Engineer: The target is a 3-hydroxyacyl-[acyl-carrier-protein] dehydratase from Saccharothrix.

Target sequence: MLLIDRVTALTPGESVEAIKAVTYTEPWYRGSTGPDLAYPLPLLLESWNQAAAVLVLATWAAEEAADRPTTVRQVGVPMLGSYGDVTLGRPVTPGDTMVHTVRIDKAQSDTMVLSGRTCVNNNVTLTVDRGIVIRRPMELLVALRAPSAS

Starting minibinder: QKILTMKEFIKAFNKALKEAKKENKDDDDDDGKLVFDMSRRPYYKDGRLVYTYNLTIKYKDGSKLPLTFKVVIN

Predicted complex (target, then binder):
């Protein structure tokens, strides 16, 4: 499920900026005619997470190229499973474009600490102070899909 | 614990959000924003990916409201 439209800036090891336009055609709005069209928080955070994953994967790929430029290596899978001091600001609705920014605050071994925000028209709609990313082996991704991957 | 669809989750979350904003007495200055900690854990059930979300809404008076949702992701 892809929840970003375009990466607009990327500096491996440092930061990323990505955008997502919110439209009425998204599946969670199907059949909705009500006044509460706020973008769901889990999907807002997942959209931000996808921007974060781009940054993390690019950072790991750059590290591998510097260490072993001639050796093919699997960089692993970023697992974002913990978030501290998340703030939710004003709602995001169809017609808005979310701008996600993500920064690496700390990197150590297979762990990164991230922070960032999502903005609409320079108004902050989400902040994440402490996103924890753990590098996991590709075998975990295969195991999650094996019985009935589609 | 019932596994929710995304639409069911949105409804439950929006209801909890409304109640949390009513209880946050100093929200006028902060534009009604909420602060929370969150974790999520994926697992696989009956051919579908499920996330368990654990949220802890943190109020300005120091009290906390823990919430747990299980949501199937398609």
């Amino acid at each position: 499920m892809l929840l970003i439209d375009r990466v607009t800036a990327l500096t491996p090891g440092e930061s990323v900026e990505a955008i997502k336009a919110v439209t009425y055609t998204e599946p969670w709005y199907r059949g909705s005619t009500g006044p509460d069209l706020a973008y769901p928080l889990p999907l807002l955070l997942e959209s931000w997470n996808q921007a974060a994953a781009v940054l993390v994967l690019a950072t790991w790929a750059a590290e591998e190229a510097a260490d072993r430029p001639t050796t093919v290596r699997q960089v692993g899978v970023p697992m974002l499973g913990s978030y501290g001091d998340v703030t939710l600001g004003r709602p995001v609705t169809p017609g808005d474009t979310m701008v996600h920014t993500v920064r690496i605050d700390k990197a150590q071994s297979d762990t990164m600490v991230l922070s960032g925000r999502t903005c609409v028209n320079n108004n902050v709609t989400l902040t994440v102070d402490r996103g924890i990313v753990i590098r996991r082996p590709m075998e975990l991704l295969v195991a999650l899909r094996a019985p009935s991957a589609s | 614990q019932k596994i929710l669809t995304m639409k069911e989750f949105i409804k439950a979350f929006n209801k909890a959000l409304k109640e949390a904003k009513k209880e946050n007495k100093d929200d006028d200055d902060d534009d009604g924003k909420l602060v929370f900690d969150m974790s999520r854990r994926p697992y696989y059930k009956d051919g579908r990916l499920v996330y368990t979300y654990n949220l802890t809404i943190k109020y300005k008076d120091g009290s906390k409201l823990p919430l747990t949702f299980k949501v199937v992701i398609n």

Analyst: All structures and outcomes here are computed predictions, untested by experiment.

Engineer: The first trial makes M38Q and Y44M in the binder's first strand. What happens?

Analyst: It ranks worse. M38 lies against target L45 and Y83 and pairs backbones with Y83, while binder Y44 only grazes the target. The variant cannot be placed reliably. Polar glutamine may suit that hydrophobic patch poorly, though either mutation could be responsible.

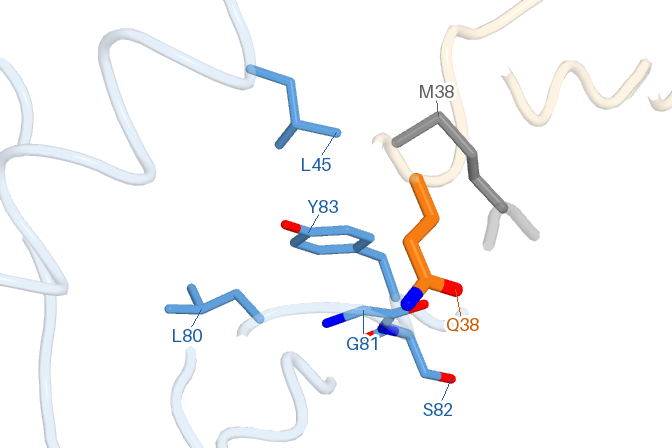
M38Q, overlaid on the earlier pose near target L45 and Y83, with the old side chain gray, the new orange and target residues blue. The close-ups each come from a single predicted structure, whose polar contacts are dashed; the text follows the consensus of the predictions, so the two can differ.

Engineer: What about A16V in the binder's helix, with D27P and D31Y in its loop?

Analyst: The ranking is essentially unchanged, so the starting design remains the template. Binder positions 16 and 27 make no stable contact before or after. Y31 reaches target R90 and P91, which the aspartate did not, but binder V35 loses touch with target D85.

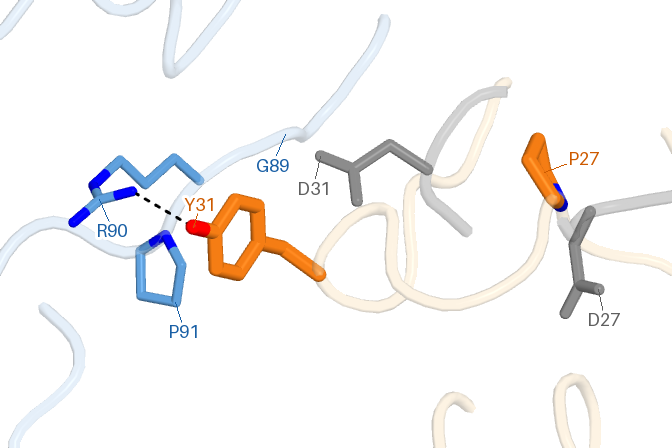
D31Y and D27P, overlaid in the new pose, with target G89, R90 and P91.

Engineer: And F36L with Y44G, both in the first strand?

Analyst: The calculation disfavors them. F36 nestles among target L41, V86 and L88, and the variant has no dependable pose. Leucine may fill that space less well, and glycine may loosen the strand.

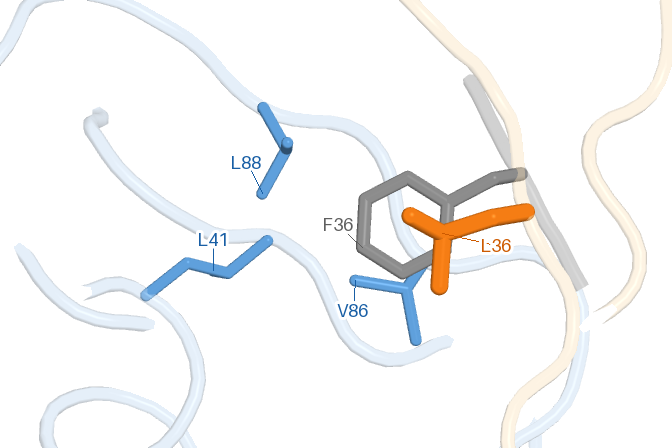
F36L beside target L41, V86 and L88.

Engineer: Next come K7D in the helix, D31Y and K33T in the loop, and V35T in the strand.

Analyst: This ranks far better and becomes the template. Y31 lies across target G89, R90 and P91, and T33 meets target G89. T35 keeps valine's contacts with target D85 and T87, while D7 gives up a hydrogen bond to the target's R30 backbone. The pose shifts, adding helix contacts with target P42 and L43 and a salt bridge from binder K18 to target D36. D31Y brought no net gain with its earlier partners, so the credit goes to the combination.

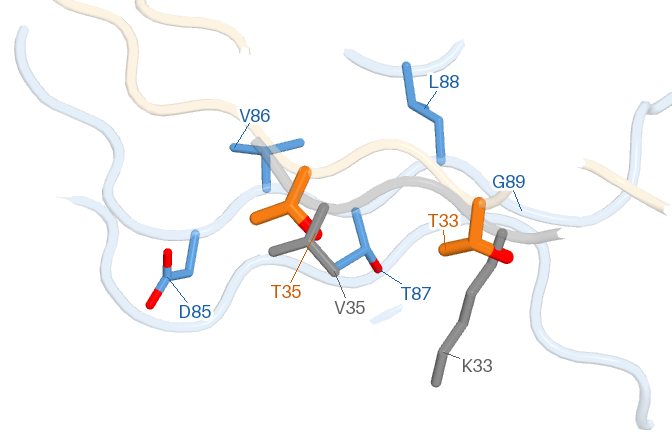
V35T and K33T along target D85 through G89.

Engineer: How do K21R in the helix and Y31H in the loop fare?

Analyst: They are expected to hurt. K21 hydrogen-bonds to the backbone of target L88 and G89; arginine keeps the G89 bond but merely rests against L88. H31 retains only target R90, perhaps because its smaller ring covers less of that loop.

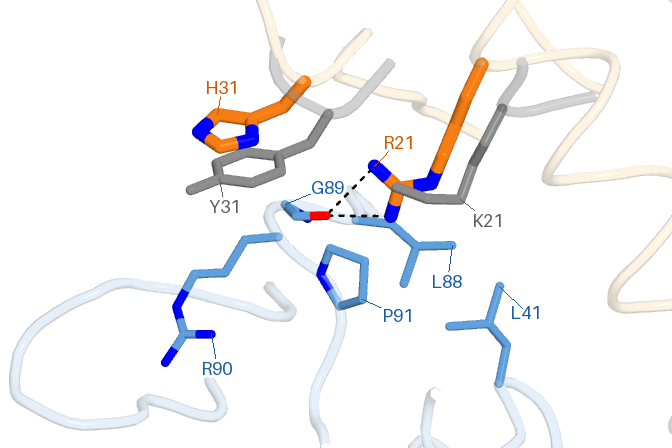
Y31H and K21R near target L88 through P91.

Engineer: Suppose we combine K21M with the strand mutations F36V, R41L and Y43V.

Analyst: That ranks worse. Methionine touches target G89 but cannot donate lysine's hydrogen bonds. V36 maintains backbone pairing and contact with target V86, yet falls short of target L45 and L88, which phenylalanine reaches. Binder positions 41 and 43 have little contact either way, so the first two losses are likelier causes.

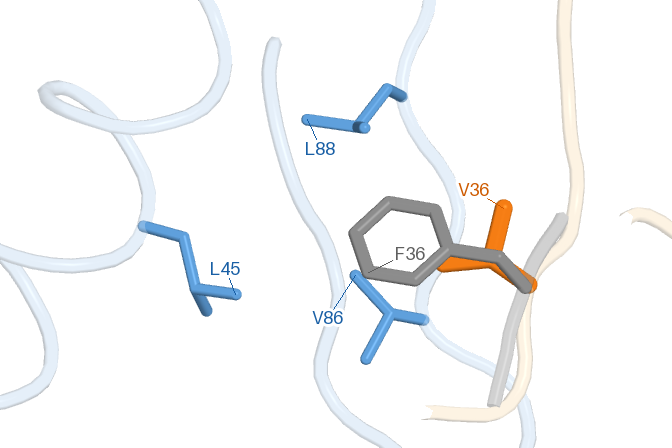
F36V with target L45, V86 and L88.

Engineer: What about F36V with K21Y and Y31A?

Analyst: The calculation strongly disfavors it and finds no reliable placement. The binder loses the lysine that bonds to the target backbone and the rings at 31 and 36. Weakening these neighboring anchors together plausibly explains the large drop.

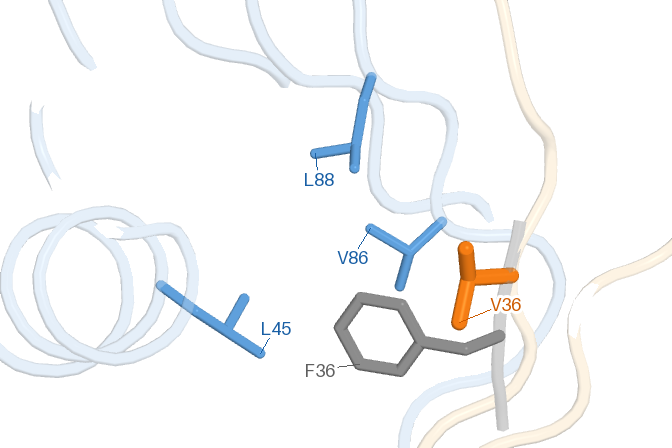
F36V facing target L45, V86 and L88.

Engineer: What do N14S in the helix and L34M in the strand do?

Analyst: They rank worse. N14 fits against target P40 and P42 and hydrogen-bonds to the target's L41 backbone; the shorter serine only brushes them. M34 preserves the backbone bond to target L88, which points toward N14S as the cost.

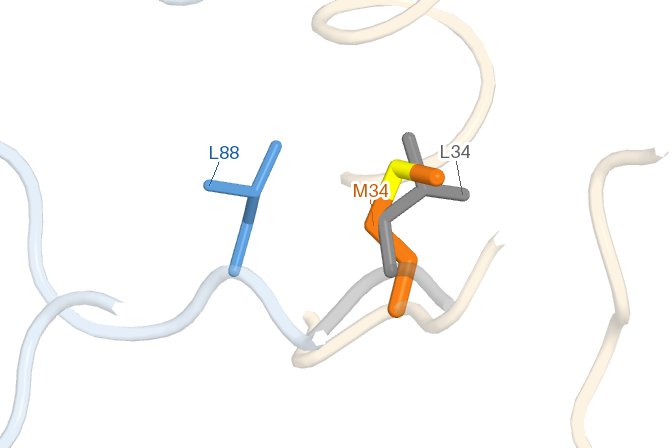
L34M next to target L88.

Engineer: And two helix tyrosines, L17Y and K18Y?

Analyst: The pair is disfavored. Binder position 17 trades contact with target L41 for L88. Y18 loses the salt bridge to target D36 and just skims target A38. The bulky rings may fit poorly here, but their effects cannot be separated.

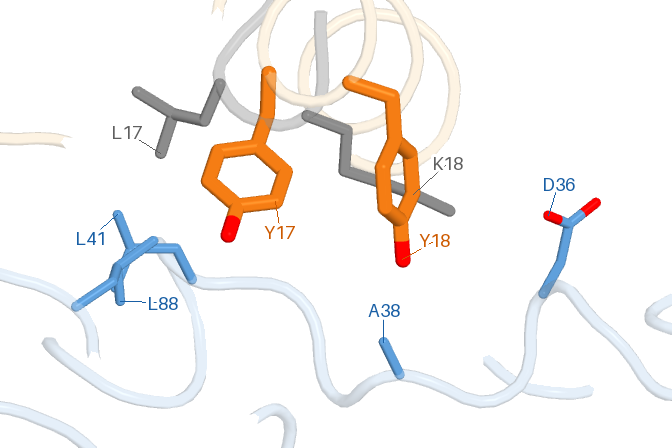
L17Y and K18Y near target D36, A38, L41 and L88.

Engineer: The next trial has K21R, Y31M and, in the second strand, K58R.

Analyst: It ranks far worse. R21 again loses the bond to target L88, and M31 touches only target R90, suggesting that a flexible chain replaces the flat ring poorly. R58 preserves the salt bridge to target D85. The contacts do not explain why this falls further than K21R with Y31H.

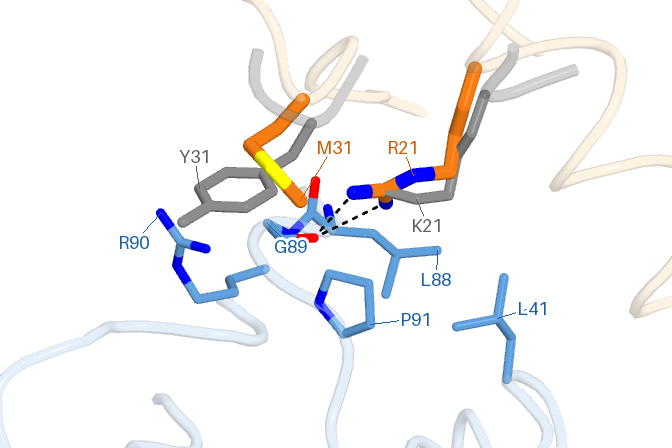
Y31M and K21R beside target L88 through P91.

Engineer: How about L17E, Y31E, F36N and R41I?

Analyst: These are expected to hurt badly, and the pose becomes uncertain. Binder R41 hardly meets the target, but L17 covers target L41, Y31 the loop around target P91, and F36 a hydrophobic patch. Charged or polar replacements probably resist shedding water against such surfaces.

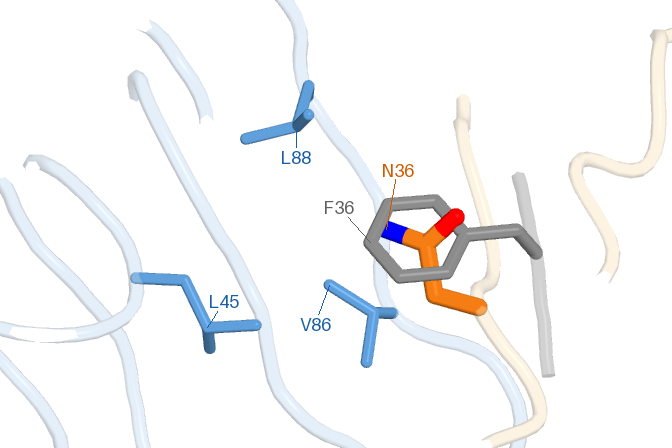
F36N, overlaid on the earlier pose, with target L45, V86 and L88.

Engineer: What follows from I10M in the helix and L34F in the strand?

Analyst: The variant ranks worse. M10 touches target L43 as isoleucine does, and F34 adds side-chain contact with target L88 while keeping the backbone bond. Nothing in those contacts accounts for the decline.

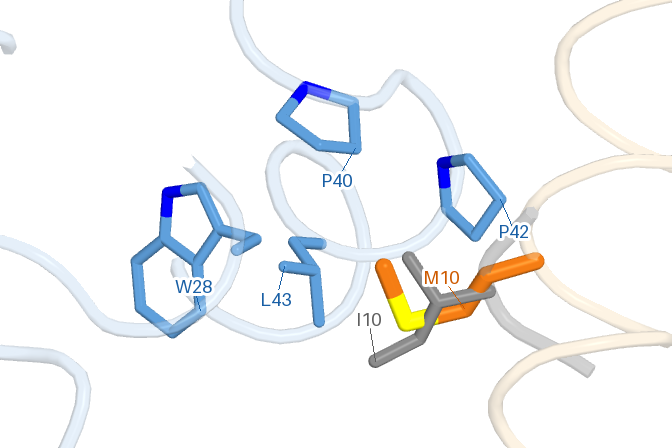
I10M near target W28, P40, P42 and L43.

Engineer: What about S39I and R40L in the first strand?

Analyst: The calculation favors them, and both enter the template. Binder position 39 still only grazes target G81 and S82. L40 gives up arginine's salt bridge to target E46 and hydrogen bond to target L80, keeps the backbone pairing with target G81, and settles against target Y83. That hydrophobic contact may outweigh the polar losses, and isoleucine's preference for strands could also contribute.

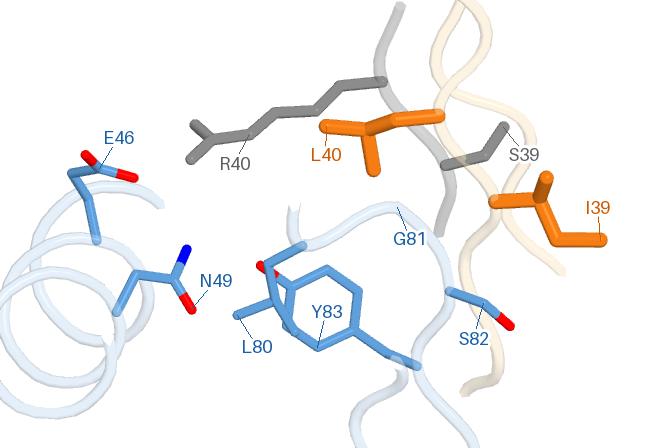
R40L and S39I near target E46, L80, G81, S82 and Y83.

Engineer: Now take I10Q and L17M in the helix, with Y44W in the strand.

Analyst: That ranks far worse. W44 extends tyrosine's contact with target L144 to R145 and A146 and adds a hydrogen bond. However, Q10 leaves target P42 and L43 for P40 and the L41 backbone, where binder N14 loses its hold. M17 comes away from target L41. Despite gains elsewhere, this rearranged helix face may be the problem.

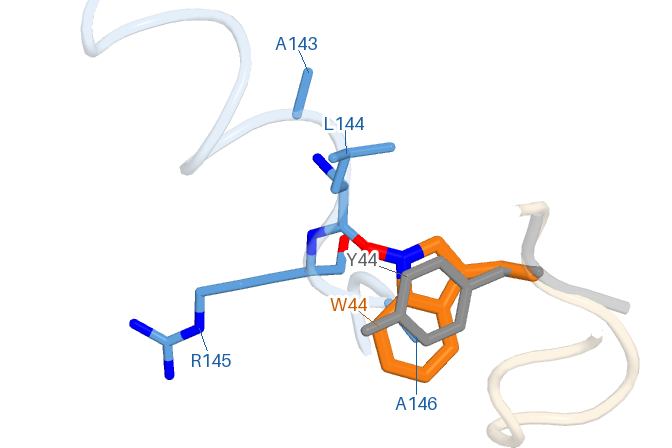
Y44W, overlaid in the new pose, with target A143 through A146.

Engineer: And K18G, Y31R and I39V?

Analyst: They are strongly disfavored. G18 loses the bridge to target D36, and glycine tends to destabilize helices. R31 makes no lasting contact, possibly repelled by target R90. V39 stays peripheral like isoleucine, while binder N14 slips off target P40 and P42.

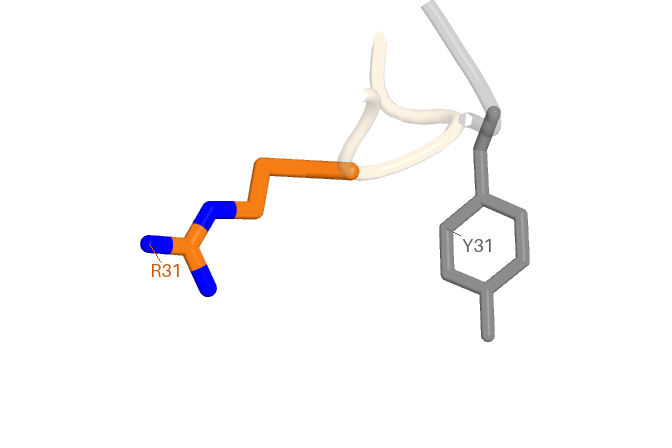
Y31R overlaid in the new pose, with no target residue close enough to draw.

Engineer: What about K18T, with R41T in the first strand and I73E in the third?

Analyst: This ranks better and becomes the template. T18 only brushes target L41, so the bridge to target D36 appears dispensable. Binder L17 gains target L88, while binder I10 loses target P42. Binder positions 41 and 73 have no stable target contact before or after, and the contacts leave the gain largely unexplained.

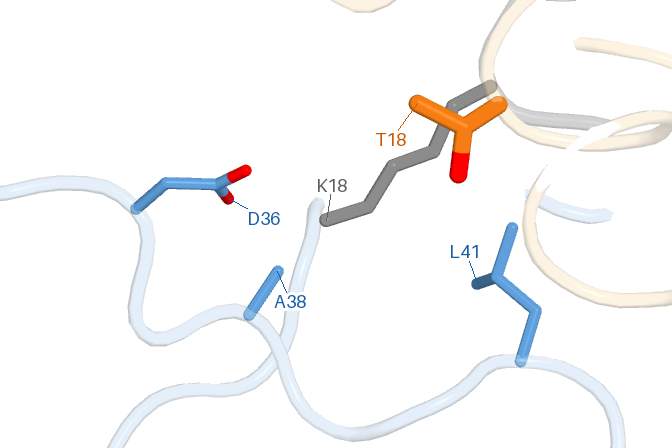
K18T near target D36, A38 and L41.

Engineer: Which design is best overall, and what does this target want?

Analyst: That last template, which ranks far better than the start and has a confidently predicted interface. It carries K7D, K18T, D31Y, K33T, V35T, S39I, R40L, R41T and I73E.

Final sequence: QKILTMDEFIKAFNKALTEAKKENKDDDDDYGTLTFDMILTPYYKDGRLVYTYNLTIKYKDGSKLPLTFKVVEN

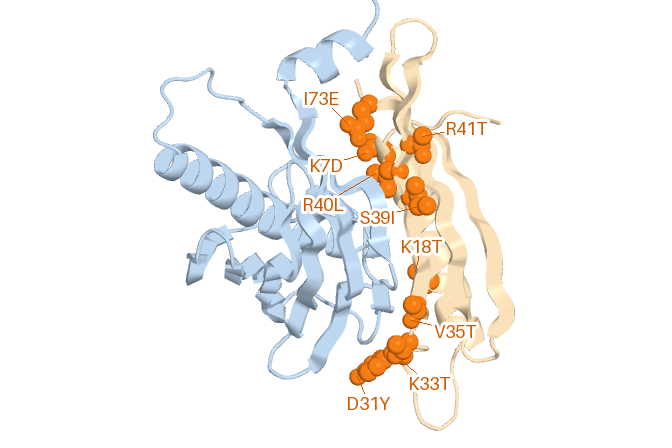
The final complex, with the target pale blue, the binder pale orange and side chains changed from the start as orange spheres.

The predictions favor a binder strand whose positions 34, 36, 38 and 40 pair backbones with target L88, V86, Y83 and G81. Its side chains should cover the hydrophobic surface alongside: phenylalanine at 36, methionine at 38 and leucine at 40. Binder T35 and K58 supply polar partners for target T87 and D85.

On the binder's helix, they favor hydrophobic I10, F13 and L17 against target L41 through L43, with N14 and K21 hydrogen-bonding to exposed target backbone. In the binder's loop, they favor tyrosine at 31 across target G89 through P91, with T33 beside it.

Because mutations came in groups, these preferences are inferences. The predictions argue against shrinking F36 or N14, replacing Y31 or K21, and making binder positions 10, 17, 36 or 38 polar. Extra contacts from larger rings do not ensure a better rank, and the salt bridges to target D36 and E46 need not be preserved.